The target is a RelE/ParE family toxin from a Campylobacterota toxin-antitoxin system, and the sequence used here may represent one domain of it. Its binding site spans helices, strands and loops, combining hydrophobic side chains with polar and acidic ones.

Target sequence: MKIIKNISFDDNLLSILKYISKDSISRAKNFKNQLDKKIKNIPNMPFKARQSIHFNDIFVRDLIFKGYTIPYLIDEDLDVIVILDIFKWQTR

Starting sequence of the 90-residue minibinder: QESEEEKRTRRNLANFLIVFRIARSLLAEIKASGDYGAFKSSSEVFDYLLREFSKEMGVSESEALESESVVRDLKDAASALLRVFRRLRQ

The two are predicted to dock like this:
């Protein structure tokens, strides 16, 4: 399975990395590197993460990483995993 | 009220779903016909998907190409389709 990243994920990740780098560039690099490893591992067990509570679709899963939610779509027909977004689950 | 960022994310997702639905429809047509060699490059698939997206949305191809999100979705879908076509061909 090929991994595709939606533009919303790239834009939101960039914003998160900028936020972290204000505190520490090293922490931002580590955050990105660790996240990249988690994402690259998704095709090994695509359904391991829980079903997304944001999309109500069994083919959309939520990867949780350091308090961020990364919804992704498993498209078996096109043989791709699409990383849809990254956001912090905000307390209300 | 929805923020501008939230509106953009929702619009990006809606366009993504349309593009990939069109891509899955093309895949189904190719599987039914068995003509896995119909497209020689991702650029040819891109052009097909752009035409179908423009028809579905009621916009010109020029208007569709102004959206970075849509262009990226079309490129990604075209690449995925061509890879699948090549795998299914042999």
């Amino acid at each position: 399975m090929k991994i595709i990243k939606n533009i919303s994920f790239d834009d939101n990740l960039l914003s998160i990395l900028k936020y972290i780098s204000k505190d520490s560039i090293s922490r931002a690099k580590n955050f990105k590197n660790q996240l990249d490893k988690k994402i690259k591992n998704i095709p090994n067990m695509p359904f391991k993460a829980r079903q997304s509570i944001h999309f109500n679709d069994i083919f959309v899963r939520d990867l949780i990483f350091k308090g961020y939610t990364i919804p992704y779509l498993i498209d078996e027909d096109l043989d791709v995993i699409v990383i849809l977004d990254i956001f912090k689950w905000q307390t209300r | 009220q929805e923020s501008e960022e939230e509106k953009r994310t929702r619009r990006n997702l809606a366009n993504f779903l349309i593009v990939f639905r069109i891509a899955r429809s093309l895949l189904a047509e190719i599987k039914a016909s068995g003509d896995y060699g119909a497209f020689k490059s991702s650029s040819e698939v891109f052009d097909y998907l752009l035409r179908e997206f423009s028809k579905e949305m009621g916009v010109s191809e020029s208007e569709a190409l102004e959206s970075e999100s849509v262009v990226r979705d079309l490129k990604d879908a075209a690449s995925a389709l061509l890879r699948v076509f090549r795998r299914l061909r042999q």

All structures and binding effects described here are computed, not measured. The starting binder meets the target through helices 1 and 4. On helix 1, Leu13 rests against target Phe55, and Phe16 against target Leu73, Val82 and Leu84. Helix 4 reaches from target Ile4 and Ile7 to target Leu78 and Asp79. Each variant makes one swap in the working design, meaning the best design so far, and swaps always name binder residues.

Leu81Val, on helix 4, scores below the starting design. Leucine packs against target Leu78, whereas the shorter valine only grazes it. Binder Ala80 picks up a contact with that leucine and binder Arg24 one with target Asp77, but these apparently do not make up for the lost reach. Leu81 stays.

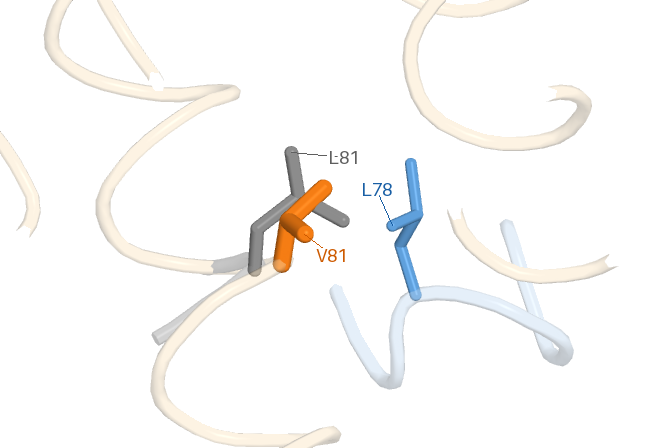
Leu81Val beside target Leu78, with the old side chain in gray, the new one in orange and target residues in blue. Dashes in these pictures mark polar contacts in a single prediction; the description keeps to bonds found in a majority of the models.

Asn12Ser, on helix 1, is predicted to bind much more weakly and is dropped. The binder's asparagine forms a hydrogen bond with target Ser8, and the serine variant cannot be placed reliably on the target. Serine may be too short to act as the amide does, but without a trustworthy structure the cause remains uncertain.

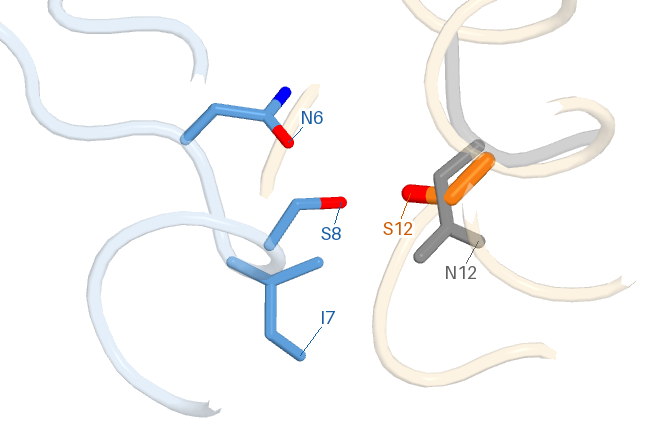
Asn12Ser with target Asn6, Ile7 and Ser8.

Phe20His, also on helix 1, scores far above the starting design. Phenylalanine lies against target Leu78, while histidine packs against target Leu73 and Asp75 and hydrogen-bonds to the latter. Nearby, binder Arg24 exchanges its contact with target Leu78 for a salt bridge to target Asp77, and binder Leu27 takes up packing on Leu78. A ring that can donate a hydrogen bond probably suits this border between hydrophobic and acidic surface. This variant becomes the working design.

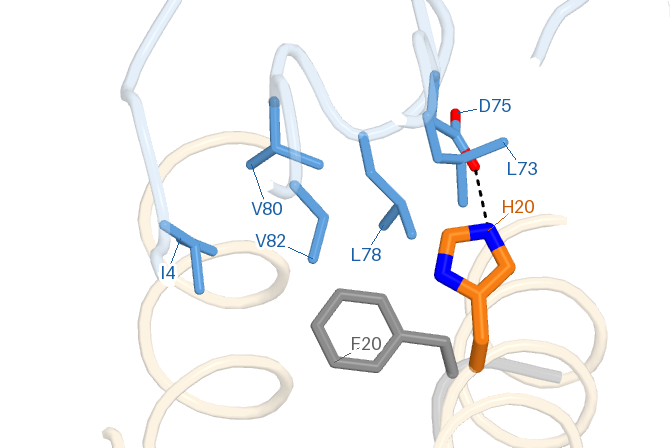
Phe20His among target residues including Leu73, Asp75 and Leu78.

With Asp76Leu on helix 4, the binder is predicted to bind more weakly than the working design. Both side chains pack against target Ile4, so the added hydrophobicity finds no new partner. Elsewhere, binder Leu13 shifts from target Phe55 to Leu84, and binder Asn12 gains a contact with target Ile7. The rearrangement may contribute, although the contacts at position 76 do not explain the decline. Aspartate is retained.

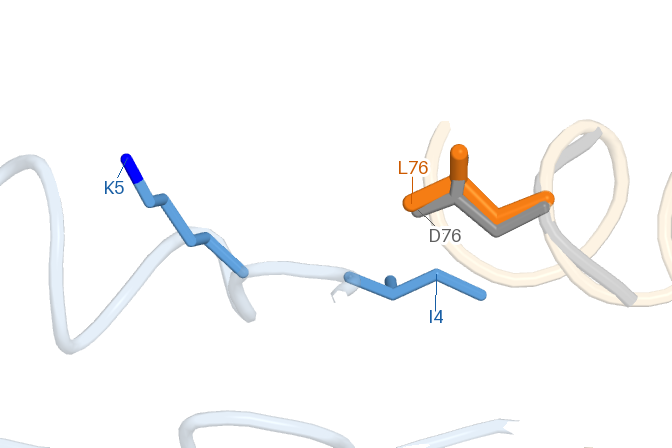
Asp76Leu next to target Ile4 and Lys5.

Glu5Gln, near the start of helix 1, scores above the working design. Glutamate only brushes the target's Asn12, whereas glutamine packs against it and forms a hydrogen bond. The neutral amide can both donate and accept hydrogen bonds, which plausibly makes it a better partner for asparagine. Gln5 is carried forward with His20.

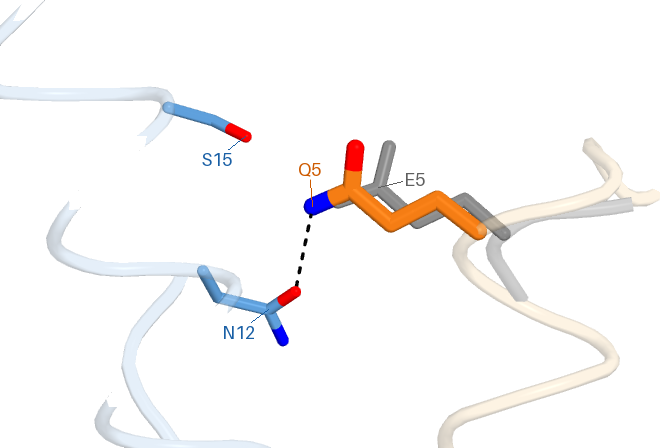
Glu5Gln with target Asn12 and Ser15.

Arg72Trp, on helix 4, is predicted to bind more weakly and is not kept. Arginine hydrogen-bonds to the backbone of target Lys5, lies along target Ile7 and forms a salt bridge with target Asp10. Tryptophan makes no persistent contact, and binder Leu13 again moves from target Phe55 to Leu84. A rigid, uncharged ring seems a poor replacement for a flexible chain with a charged tip.

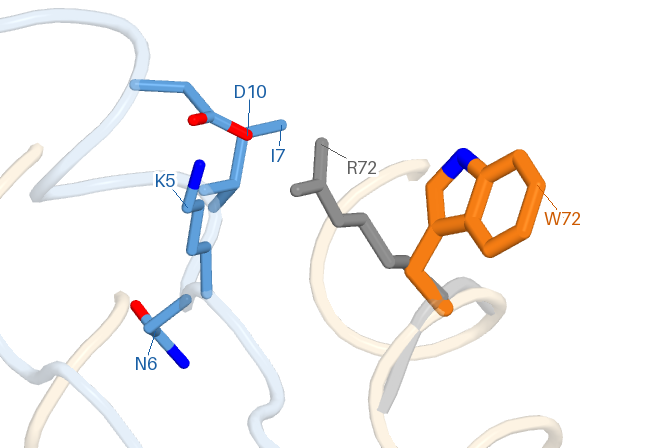
Arg72Trp with target Lys5, Asn6, Ile7 and Asp10.

His20Lys scores far below the working design, so histidine remains. In place of the ring's packing on target Leu73 and Asp75 and its hydrogen bond to Asp75, there is no dependable binding arrangement to inspect. Lysine could in principle pair with the aspartate, so the result suggests that histidine's shape and hydrogen-bonding geometry matter more than positive charge.

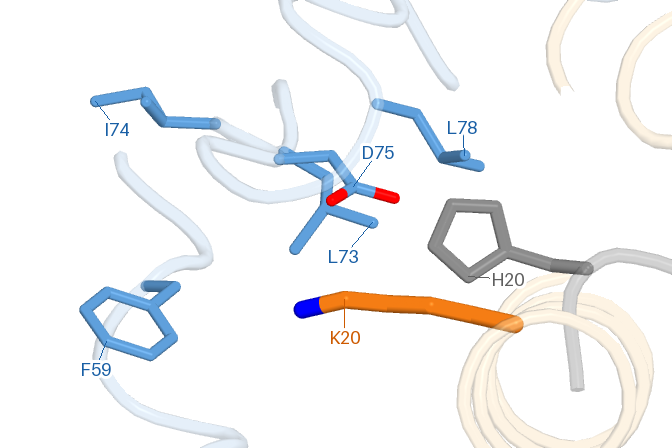
His20Lys near target residues including Leu73, Asp75 and Leu78.

On helix 3, Glu66Gln scores about level with the working design. Neither glutamate nor glutamine maintains contact with the target, so removing the charge probably has little bearing on the interface. The working design keeps Glu66.

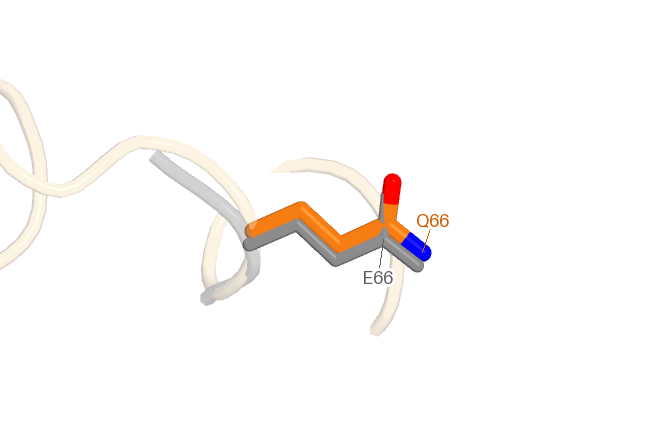
Glu66Gln, with no target residue close enough to be drawn.

The variant with Leu27Lys on helix 1 is predicted to bind far more weakly. Leucine packs against target Asp77 and Leu78. Lysine engages only Asp77, adding a salt bridge and a hydrogen bond to its backbone. Meanwhile, binder Arg24 trades its salt bridge to that aspartate for simple packing, and binder His20 moves its packing from target Leu73 and Asp75 to Leu78, which binder Ala23 also touches. The new charge pair appears to come at the expense of its neighbors, and Leu27 is kept.

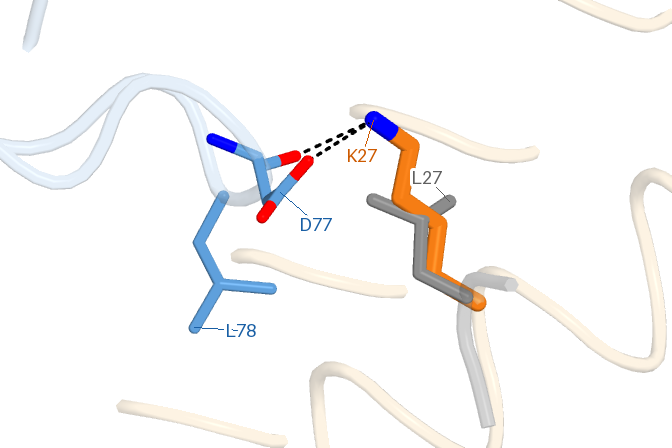
Leu27Lys beside target Asp77 and Leu78.

Lys7Glu leaves predicted binding essentially unchanged. Although this position belongs to helix 1, neither side chain has a lasting partner on the target, which may be why even a reversal of charge is tolerated. The swap is not carried forward.

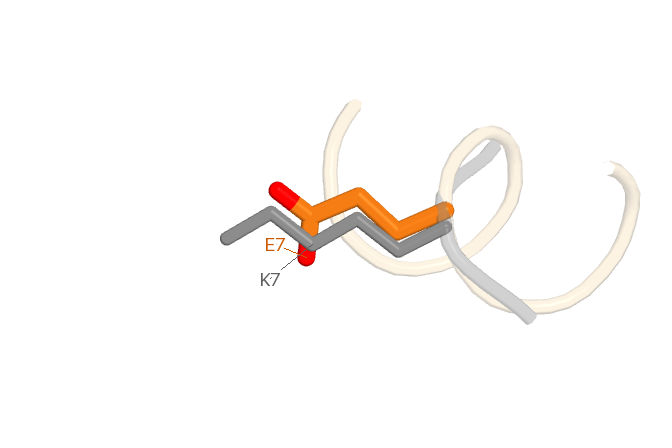
Lys7Glu, with no target residue near enough to appear.

Val84Ala, on helix 4, scores on a par with the working design. Valine sits against target Leu78, while alanine makes only a glancing contact with target Asp77. Binder Arg83 also loses its salt bridge and backbone hydrogen bond to target Asp79, and binder Leu13 gains contact with target Leu84. Either the lost interactions contribute little or the gain offsets them. Valine stays in place.

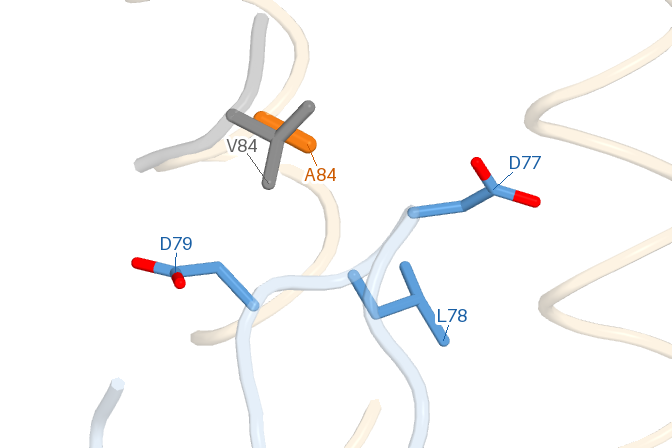
Val84Ala with target Asp77, Leu78 and Asp79.

Much weaker binding is predicted for Leu81Tyr, which is set aside. Leucine rests against target Leu78, but the tyrosine variant yields no reliable model of the complex. Its larger, hydroxyl-bearing ring may be hard to accommodate. Since the smaller valine also scores below leucine, this position seems to call for a close match in size and shape.

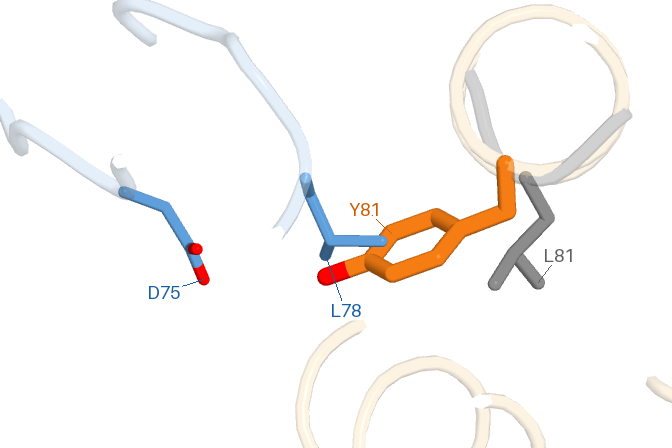
Leu81Tyr laid onto the earlier design's pose, with target Asp75 and Leu78.

Arg72Val scores far below the working design and is discarded. Arginine links the backbone of target Lys5 with target Ile7 and Asp10, whereas the valine variant's placement on the target is too uncertain to assign contacts. A short, branched hydrocarbon cannot supply the salt bridge or the side-chain hydrogen bond, and its lower preference for helices may add to the cost.

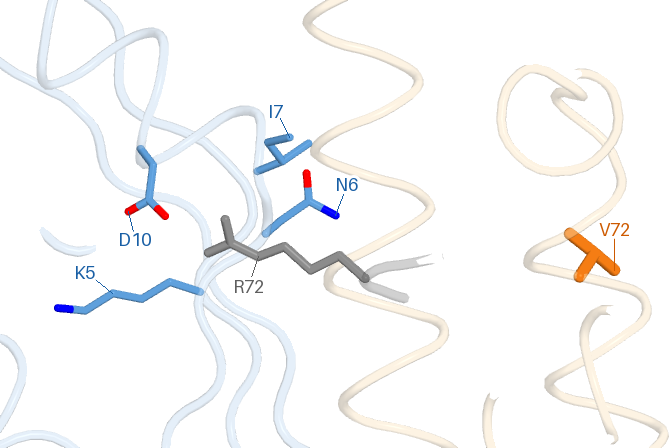
Arg72Val laid onto the earlier design's pose, with target Lys5, Asn6, Ile7 and Asp10.

At the same position, Arg72Glu is predicted to bind more weakly than the working design. Glutamate just skims target Ile7 and loses the links to target Lys5 and Asp10, while binder Leu13 shifts from target Phe55 to Leu84. Repulsion from Asp10 is possible, but the uncharged replacements also fall short, so the shared cause is more likely the loss of arginine's own interactions. Arg72 remains.

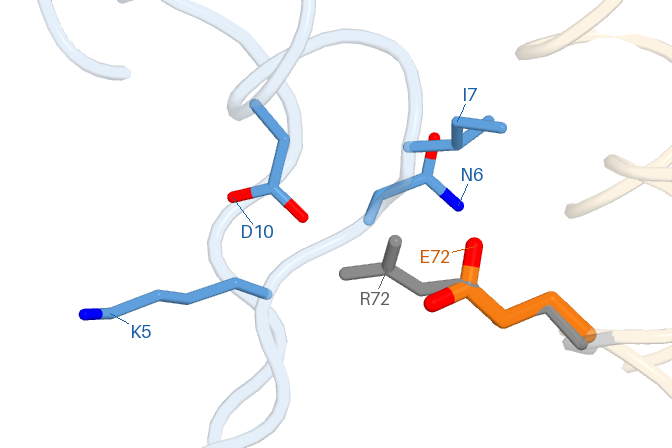
Arg72Glu with target Lys5, Asn6, Ile7 and Asp10.

Arg24Lys, on helix 1, scores about the same as the working design. Lysine preserves arginine's salt bridges to target Asp75 and Asp77 and also packs against Asp75, while binder Leu13 adds a contact with target Leu84. Either long, positively charged side chain appears to suit this acidic patch. Arginine is retained.

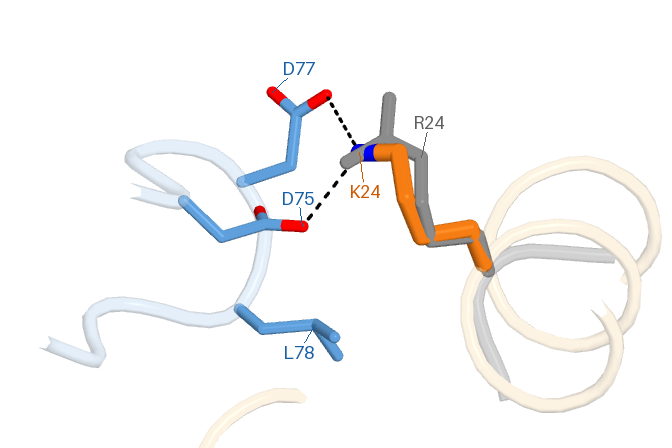
Arg24Lys beside target Asp75, Asp77 and Leu78.

With Leu17Phe on helix 1, the binder is predicted to bind more tightly. Leucine has no consistent contact with the target, whereas phenylalanine reaches target Phe55 and Leu84. Binder Leu13 also gains contact with target Leu84, although binder Asn12 loses its hydrogen bond to target Ser8. The larger aromatic side chain probably extends the hydrophobic cluster formed by binder Leu13 and Phe16. Phe17 joins Gln5 and His20 in the working design.

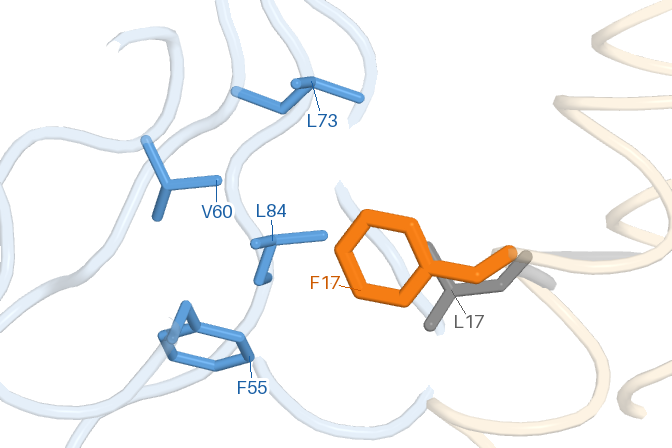
Leu17Phe among target Phe55, Val60, Leu73 and Leu84.

Arg24Asn makes no appreciable difference to predicted binding. The salt bridges to target Asp75 and Asp77 give way to a hydrogen bond with Asp75 and packing against target Leu78, and binder Asn12 recovers its hydrogen bond to target Ser8. These contacts may compensate for the lost charge, suggesting that position 24 need not be positive when it still offers Asp75 a polar partner. Arg24 stays.

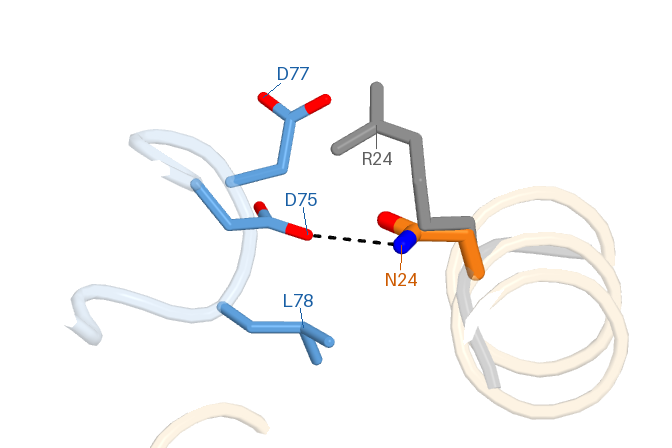
Arg24Asn beside target Asp75, Asp77 and Leu78.

The best design overall carries Glu5Gln, Leu17Phe and Phe20His. It scores far above the starting design, and its interface is predicted with confidence.

Final sequence: QESEQEKRTRRNLANFFIVHRIARSLLAEIKASGDYGAFKSSSEVFDYLLREFSKEMGVSESEALESESVVRDLKDAASALLRVFRRLRQ

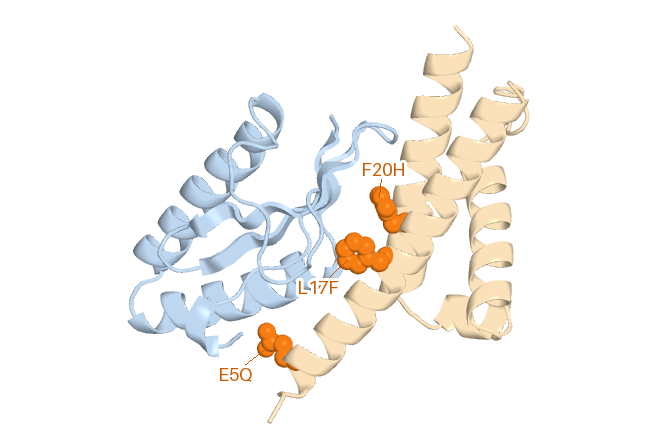
The whole final complex, with the target in pale blue, the binder in pale orange and the side chains that differ from the start as orange spheres.

Against this target, the predictions favor a hydrophobic center bordered by well-placed polar groups. On helix 1, binder Leu13, Phe16 and Phe17 cover target Phe55, Leu73, Val82 and Leu84, with an aromatic ring preferred to leucine at position 17. Position 20 does best with histidine, which both packs and hydrogen-bonds at target Asp75, and position 5 with a neutral amide facing target Asn12. Position 24 accepts arginine, lysine or asparagine beside the acidic patch. Leucines at binder positions 27 and 81 suit target Leu78, and on helix 4, Arg72 offers the reach and charge to engage target Lys5, Ile7 and Asp10 together.

The predictions argue against lysine at binder position 20 or 27, despite the nearby aspartates, and against valine or tyrosine at 81. They also disfavor tryptophan, valine or glutamate at 72, serine in place of Asn12 and leucine in place of Asp76, though the reasons for these last two remain unclear. Binder positions 7 and 66, which lack lasting target contacts, tolerate the charge changes tried, and position 84 can shrink to alanine with little predicted effect.